Scientist: The target is the medium/long-chain acyl-CoA thioesterase YigI from Hyphomicrobiales: MTAPFDPAAAGWETVDMSEFMDLIGPVWQRADAAGLLHGLVVEGKHRNRNGVVHGGVMATLLDMALGRVAAEAQGGRRQATISLDLQFLAPVETGEFLVAEGRVVRATRSILFMQGTLRVEDRVCAVGQGVWKILGT

The starting binder is a nanobody, numbered sequentially along its chain: QVQLVESGGGLVQPGGSLRLSCAASGFDIGENVVTWVRQAPGKGPEWIAVIMQLGGTMRTDSTKGRFTISRDNAKNTLYLQMTSLKPEDTALYYCAKKADFLTSKFYRGPGTQVTVSS

Co-folded model of the target and the binder:
Amino acid sequence: MTAPFDPAAAGWETVDMSEFMDLIGPVWQRADAAGLLHGLVVEGKHRNRNGVVHGGVMATLLDMALGRVAAEAQGGRRQATISLDLQFLAPVETGEFLVAEGRVVRATRSILFMQGTLRVEDRVCAVGQGVWKILGT
Amino acid sequence: QVQLVESGGGLVQPGGSLRLSCAASGFDIGENVVTWVRQAPGKGPEWIAVIMQLGGTMRTDSTKGRFTISRDNAKNTLYLQMTSLKPEDTALYYCAKKADFLTSKFYRGPGTQVTVSS
């Protein structure tokens, strides 16, 4: 059976999106034992010319997810991306549910060093790392 | 080696309170994402609350704000403060931490039983 994954049925909720993320979305979120997770049901609009998910979509999802994980990790302070570097490891196809997970590697007074993965189930499709500025410091 | 050992469970009447503890060793609880999970008989695991590396917390809506996660970094101990307990909260409660960044595996403790019954 290949029925589409339904994030709402699995306890995910949509993220209130704006402007650019509305073009990519809907983006889903769920808190669990690993922290705050974000997900995207891959649709035709996300494909590149080879018929798999565009690397830019993967980068967008991970950038948004790591920023939100950084904010939640330190009690909700706002963050801005300074850098994000990714390695694309496997293609992602239409119909798949792409999940972003992130963690804080190190924090200073004003800087968070972050790592993240993008997965479809157990298949790691990208890894990334980057630096976020804690705003208001 | 990583170990997690829970305590503080027991039999309690509806409306009561309990504080669960999770003693951690082999890692610094203040530098890790650590979480409470429960499993009722015949059911799958249910995540309850998580405390993140810089102190941010999130909790499941299903407990309606009755449970609060906290930690004491000096004692390397995680807590779950439970209030207004209901029979539906009866379960084995355990703490967990992710084993590795690139895997979905968790270390967990053996758990502590909470039974809410009159």

Every structure and change in binding here is a prediction, not a measurement.

The first trial is V33->I in the binder's CDR1, where valine only grazes the target's A33, A34 and G35. How does it compare with the start?

Colleague: It probably outperforms the start, and it becomes the baseline. I33 rests against the target's A34, and binder M58 gains contact with target E72. The extra carbon likely closes a small gap beside this target loop.

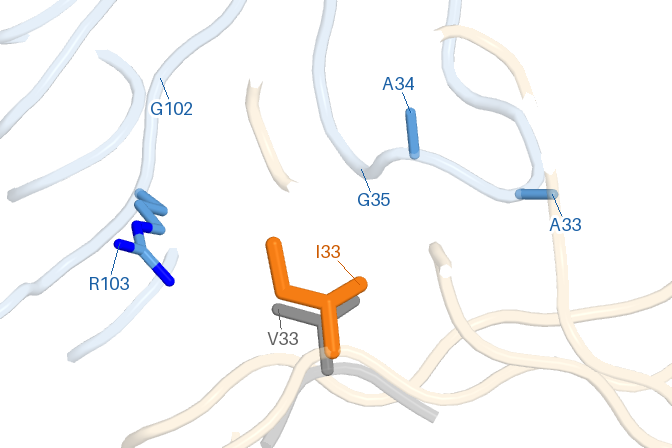
V33->I beside target A33, A34 and G35, with the old side chain gray, the new one orange and target residues blue. Only one of the repeated predictions is pictured each time, with dashes for its possible hydrogen bonds; the text goes by what most predictions agree on, which may be fewer bonds.

Scientist: Binder T35, also in CDR1, sits against the target's A33. After T35->F, does the nanobody bind more or less avidly?

Colleague: Far less avidly, the prediction suggests, so T35 stays. No reliable bound arrangement emerges. A phenyl ring may simply be too large for the space threonine occupies.

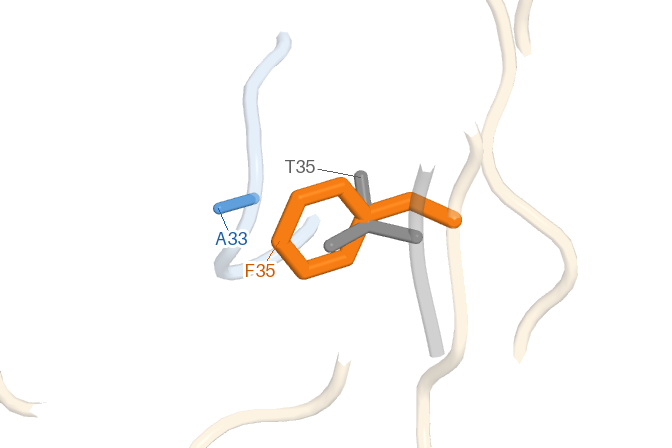
T35->F with target A33.

Scientist: In CDR2, binder L54 touches the target's A73, Q74 and A107. True or false: L54->I would outperform the baseline.

Colleague: False, it is predicted to underperform, and leucine remains. Isoleucine reaches the same residues, but binder W47 loses target A33 and binder M52 loses target E72. Changing the side chain's shape may nudge the surrounding interface out of place.

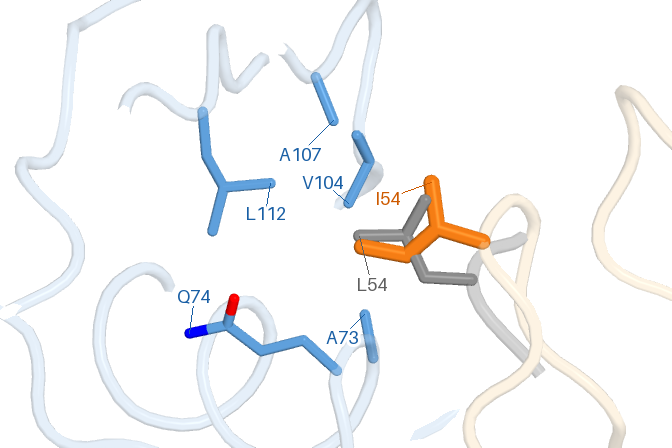
L54->I among target A73, Q74 and A107.

Scientist: Binder M58 in CDR2 contacts the target's A31, G35, L36 and E72, while F101 in CDR3 covers target strand residues E101 to R103 and Q115 to T117. With M58->L and F101->L, would you call the binder stronger or weaker?

Colleague: Stronger, as modelled, and both mutations enter the baseline. The leucines keep most of those contacts, giving up target G35 and T117, and the backbone of L101 gains a hydrogen bond to target R119. Compact hydrophobic side chains may let the loops settle better, though neither mutation can be credited alone.

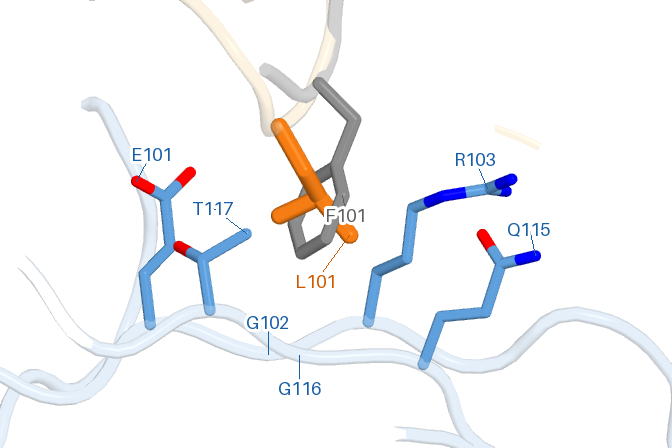
F101->L against target E101 to R103 and Q115 to T117.

Scientist: In CDR2, binder M52 leans on the target's helical E72 and A73, and binder Q53 touches target V104 and hydrogen-bonds to its backbone. Quick question: do M52->W and Q53->M improve binding?

Colleague: No, predicted binding is much worse, and the baseline stands. The complex cannot be placed with confidence. Tryptophan could crowd the helix, and methionine cannot replace glutamine's hydrogen bond, but this trial doesn't separate the two.

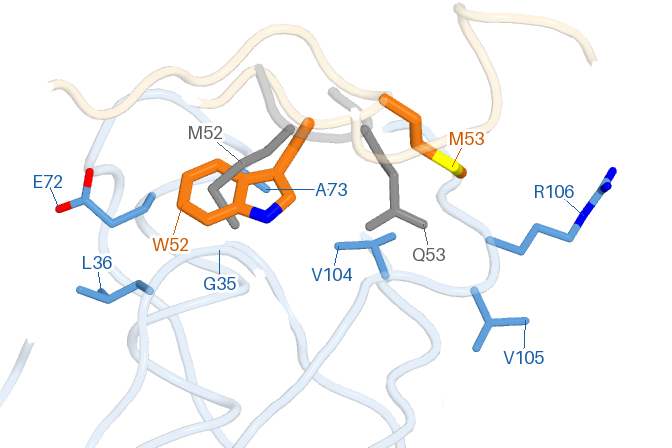
M52->W and Q53->M near target E72, A73 and V104.

Scientist: Binder L101 lies across the target's strands around R103 and Q115, while binder L102 just brushes target T117, R119, V124 and V127. Could L101->M with L102->K cost some grip?

Colleague: Yes, the computed grip loosens, so both leucines stay. M101 adds a backbone hydrogen bond to target T117, and K102 meets target V124. Meanwhile, binder W47 shifts its hydrogen bond from the backbone of target D32 to A31 and leaves target A33. Placing a charge beside valine may be costly, but the contacts give no clear explanation.

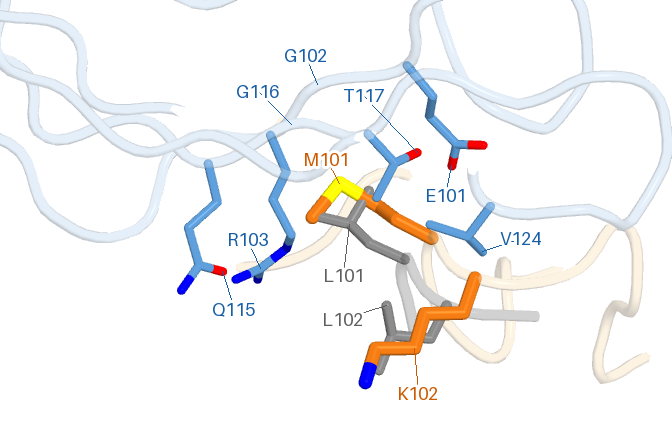
L101->M and L102->K with target R103, Q115, T117 and V124.

Scientist: Binder L58 contacts the target's A31, L36 and E72, and F106 in CDR3 rests on target A33 and A34. Evaluate L58->D with F106->N against the baseline.

Colleague: The pair probably underperforms by a wide margin and is dropped. There is no dependable model of the complex. Both mutations put polar groups against nonpolar surfaces, and aspartate could also repel the target's E72.

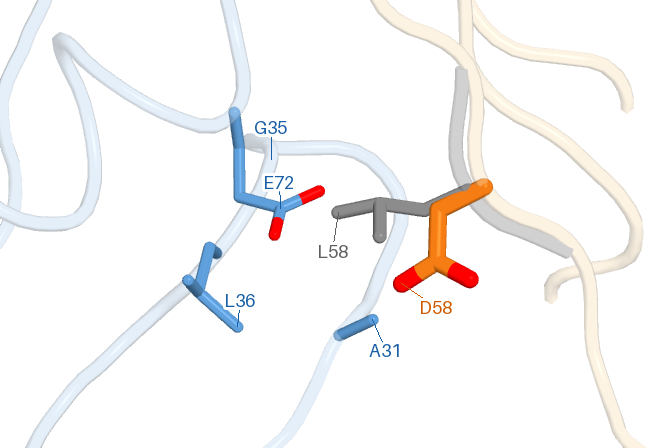
L58->D, laid onto the earlier design's pose, near target A31, L36 and E72.

Scientist: What about Q53->M alone, replacing the binder glutamine that bonds to the backbone of target V104? Is binding more or less avid?

Colleague: Much less avid, by prediction, so Q53 is retained. Methionine still touches target V104, but the hydrogen bond disappears. Since the side chains are similar in size, that polar link is likely what matters.

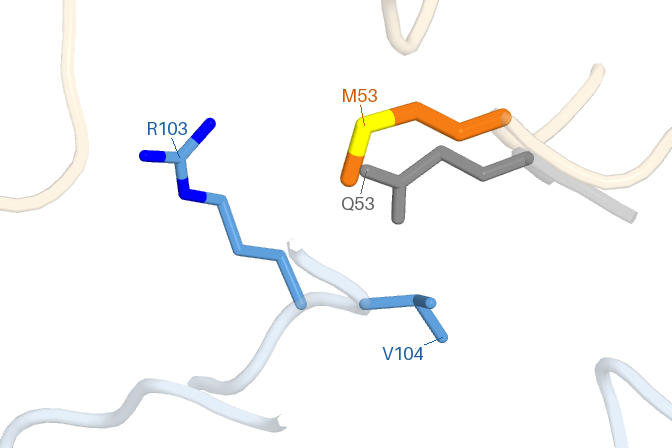
Q53->M beside target R103 and V104.

Scientist: Now take Q53->E, A99->P and S104->L. Binder Q53 has its bond to target V104; in CDR3, A99 has no lasting target contact and S104 hydrogen-bonds to target D122. True or false: this variant would beat the baseline.

Colleague: False, it is expected to fall short and isn't adopted. E53 keeps the bond to target V104 and adds a salt bridge to target R103, while L104 lies against target R119 and D122. Binder W47 loses its bond to target D32. Proline might constrain CDR3 unfavorably, but the contacts don't identify a culprit.

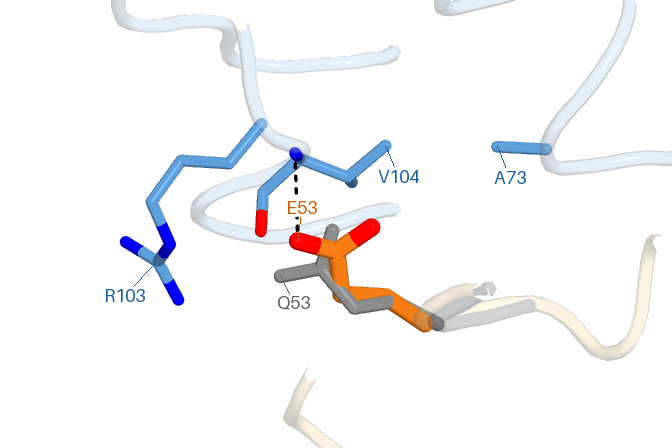
Q53->E with target A73, R103 and V104.

Scientist: Binder E31 in CDR1 has no consistent partner, binder M52 touches target E72 and A73, and G56 in CDR2 bonds backbone to backbone with target A73. Would E31->Y, M52->E and G56->M make a stronger or weaker binder?

Colleague: Far weaker in the prediction, so none is kept. Y31 finds no steady partner either, E52 only skims target G35 and L36, and M56 touches target A73 without the backbone bond. Repulsion from target E72 and the loss of glycine's flexibility could both disturb CDR2.

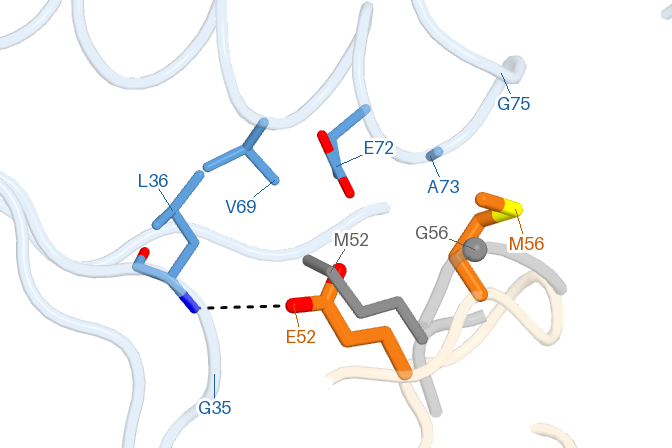
M52->E and G56->M around target G35, L36, E72 and A73.

Scientist: A quick one: does M52->Y alone help, where the binder's methionine meets target E72 and A73?

Colleague: No, modelled binding drops, and methionine stays. Tyrosine preserves both contacts and adds a hydrogen bond to the backbone of target L36. However, binder L58 loses target A31, and binder W47 moves its bond from target D32 to A31. Accommodating the ring may cost more than the added bond returns.

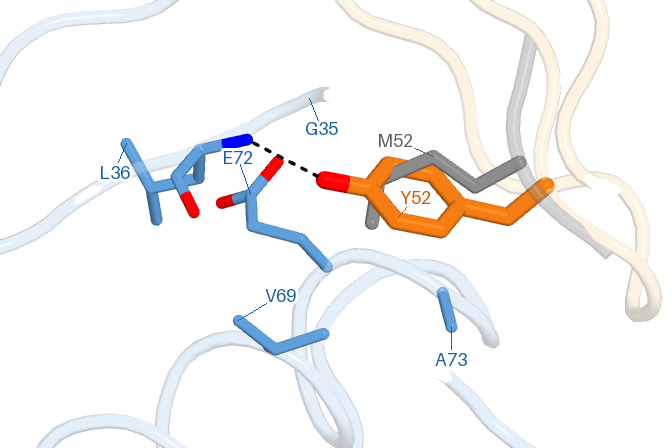
M52->Y among target L36, E72 and A73.

Scientist: Could M52->K with Q53->E loosen the binder's hold? The old residues contact the target's helix at E72 and A73 and its strand at V104, respectively.

Colleague: Yes, the hold is predicted to loosen, leaving the baseline unchanged. K52 forms a salt bridge with target E72, and E53 touches target R103 while keeping the V104 bond. But binder G56 loses its backbone bond to target A73, and binder L54 leaves target Q74. The charge pair may not repay a poorer fit along the helix.

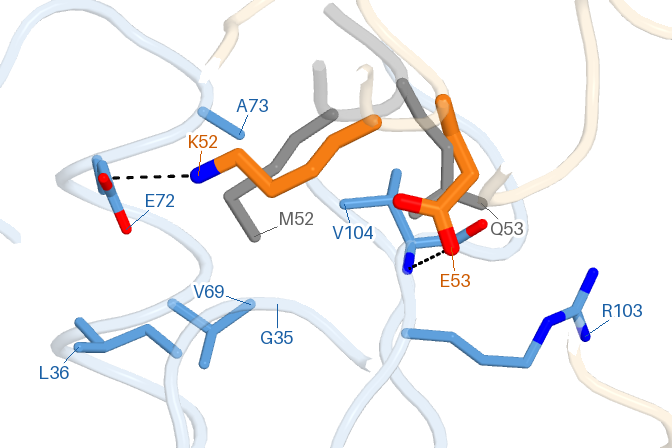
M52->K and Q53->E with target E72, A73, R103 and V104.

Scientist: Binder T35 sits on target A33, and binder M52 on target E72 and A73. How would you rate T35->F plus M52->E against the baseline?

Colleague: It probably does far worse, and both are discarded. No convincing binding geometry appears. T35->F had that effect alone, so its bulk may be explanation enough, and an acid near the target's E72 offers no apparent rescue.

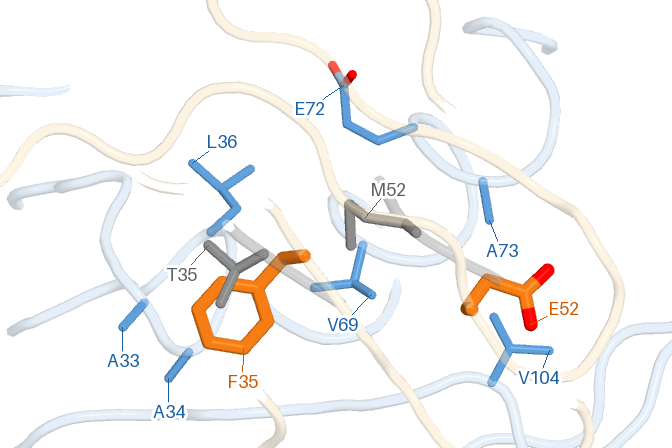
T35->F and M52->E near target A33, A34, E72 and A73.

Scientist: Q53->S shortens the binder side chain that bonds to target V104 but keeps it polar. Does that bind more or less avidly?

Colleague: Far less avidly, it seems from the prediction, so glutamine remains. Serine hardly reaches target V104 and makes no hydrogen bond there, though binder L54 picks up contact with that valine. Polarity apparently needs enough length to reach the strand's backbone.

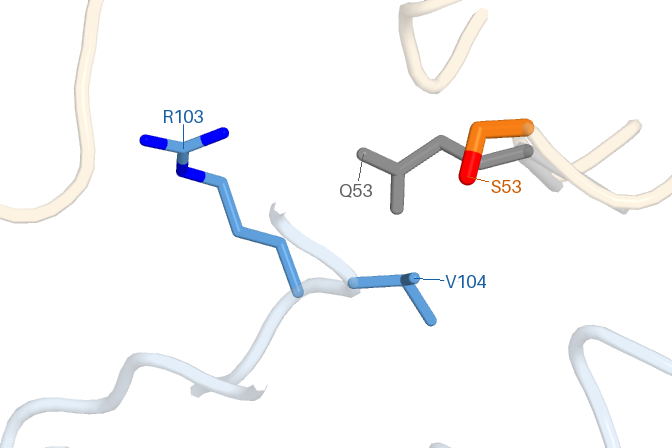
Q53->S next to target R103 and V104.

Scientist: True or false: Q53->I, swapping the binder's hydrogen-bonding glutamine for a hydrophobic neighbor to target V104, would outperform the baseline.

Colleague: False, it is computed to be much worse and is set aside. The model gives no trustworthy placement. Isoleucine's side chain cannot hydrogen-bond, which fits the methionine and serine results.

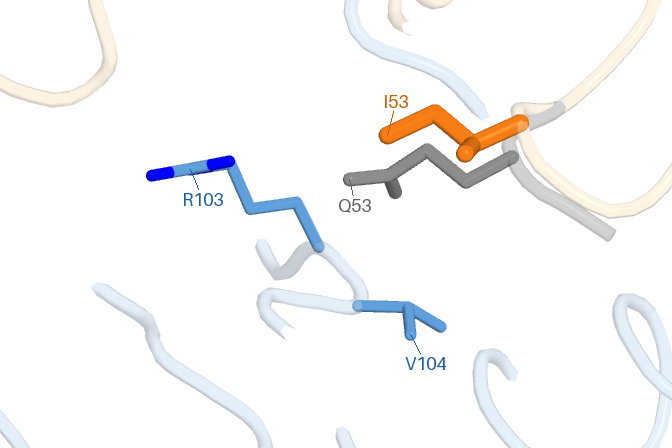
Q53->I alongside target R103 and V104.

Scientist: Binder L54 touches the target's Q74 and A107, and its backbone bonds to that of target A73. If L54->F were made, would the binder be stronger or weaker?

Colleague: Weaker, as predicted, so L54 stays. The ring contacts target A73, V104 and A107, but binder residues 54 and 56 both lose their backbone bonds to target A73, and binder M52 slips off the helix. As with isoleucine, hydrophobicity seems insufficient without leucine's shape.

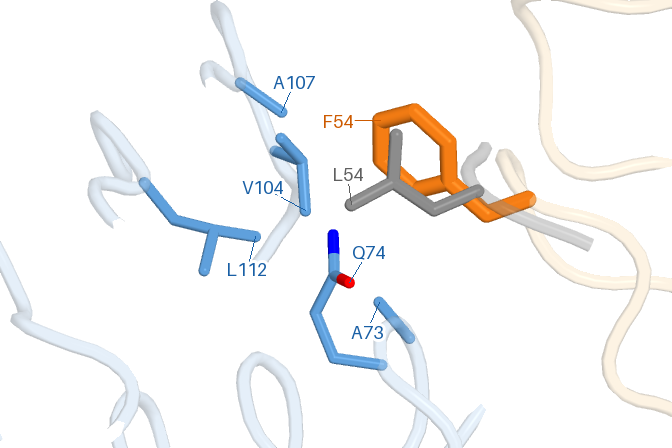
L54->F among target A73, Q74, V104 and A107.

Scientist: Binder G56 bonds to the backbone of target A73, and binder L101 covers target E101 to R103, Q115 and G116 while bonding to target R119. Briefly, do G56->D and L101->V improve binding?

Colleague: No, expected binding falls sharply, and neither is carried forward. No bound structure is predicted with confidence. Aspartate may strain a turn that suits glycine, and valine may be too short to cover the strands; either could be responsible.

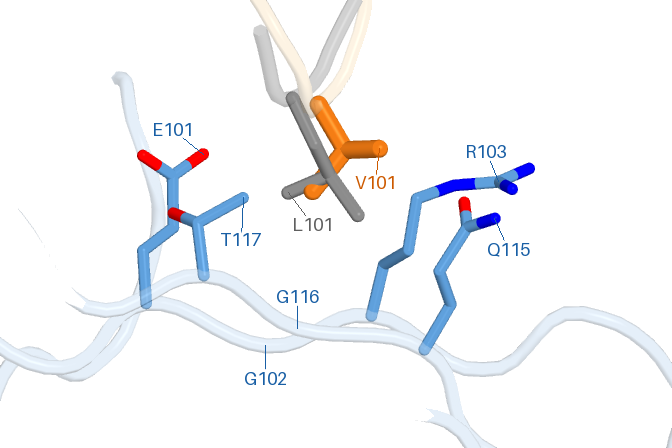
L101->V facing target E101 to R103 and Q115 to T117.

Scientist: Binder Q53 bonds to target V104, binder L58 touches target A31, L36 and E72, and binder S104 bonds to target D122. Could Q53->E, L58->Y and S104->L cost some grip?

Colleague: No, the predicted grip tightens, and all three join the baseline. E53 keeps the bond to target V104 and touches target R103. Y58 retains target A31 and L36 while hydrogen-bonding to target E72, and L104 rests on target R119 and D122. This comes despite binder W47 losing its bond to target D32 and binder M52 moving from the helix to target G35.

Tyrosine plausibly suits this mixed patch, with a ring for the nonpolar residues and a hydroxyl for the acid. Still, the earlier trial with Q53->E and S104->L also carried A99->P, so the difference could reflect gaining tyrosine, omitting proline or both.

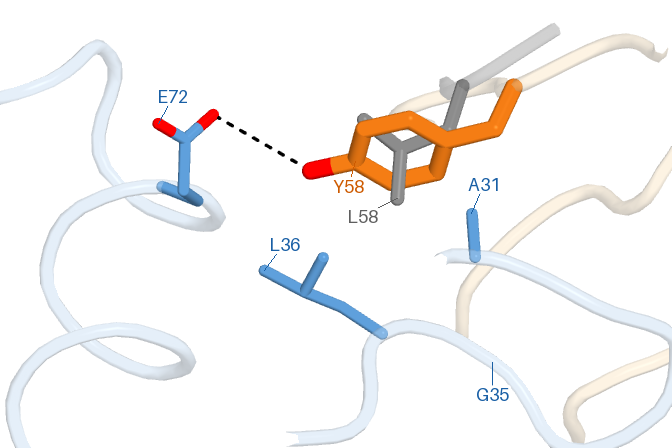
L58->Y with target A31, G35, L36 and E72.

Scientist: Which design comes out best overall?

Colleague: The one carrying V33->I, Q53->E, M58->Y, F101->L and S104->L, predicted to bind far better than the start, with a confidently modelled interface: QVQLVESGGGLVQPGGSLRLSCAASGFDIGENIVTWVRQAPGKGPEWIAVIMELGGTYRTDSTKGRFTISRDNAKNTLYLQMTSLKPEDTALYYCAKKADLLTLKFYRGPGTQVTVSS

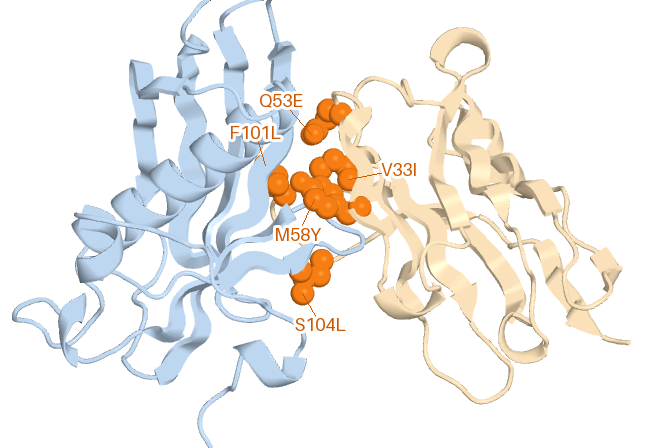
The whole final complex, with the target pale blue, the binder pale orange and side chains that differ from the start as orange spheres.

Scientist: So what does this target want from a binder?

Colleague: The predictions favor a close, largely nonpolar fit secured by hydrogen bonds. The clearest preference is at binder position 53, where glutamine or glutamate can bond to the backbone of target V104. The target's stretch from A31 to G35 is held by binder I33, T35, V50, M52, F106 and framework W47, with isoleucine preferred to valine at 33.

Leucine suits binder position 54, between target A73 and A107. Binder Y58 spans target L36 and E72, binder L101 covers the strands, and binder L104 meets target R119 and D122, though these three are supported only in combinations. Binder K98 supplies a salt bridge to target E101 but is never varied.

On the binder, the predictions argue against methionine, serine or isoleucine at 53, aromatic rings at 35, 52 or 54, and isoleucine at 54. Combinations that put a charge at 52, replace G56, or bring small polar residues to 58 and 106 also fare poorly. An added salt bridge or hydrogen bond is no guarantee of better predicted binding, so judge each together with what shifts around it.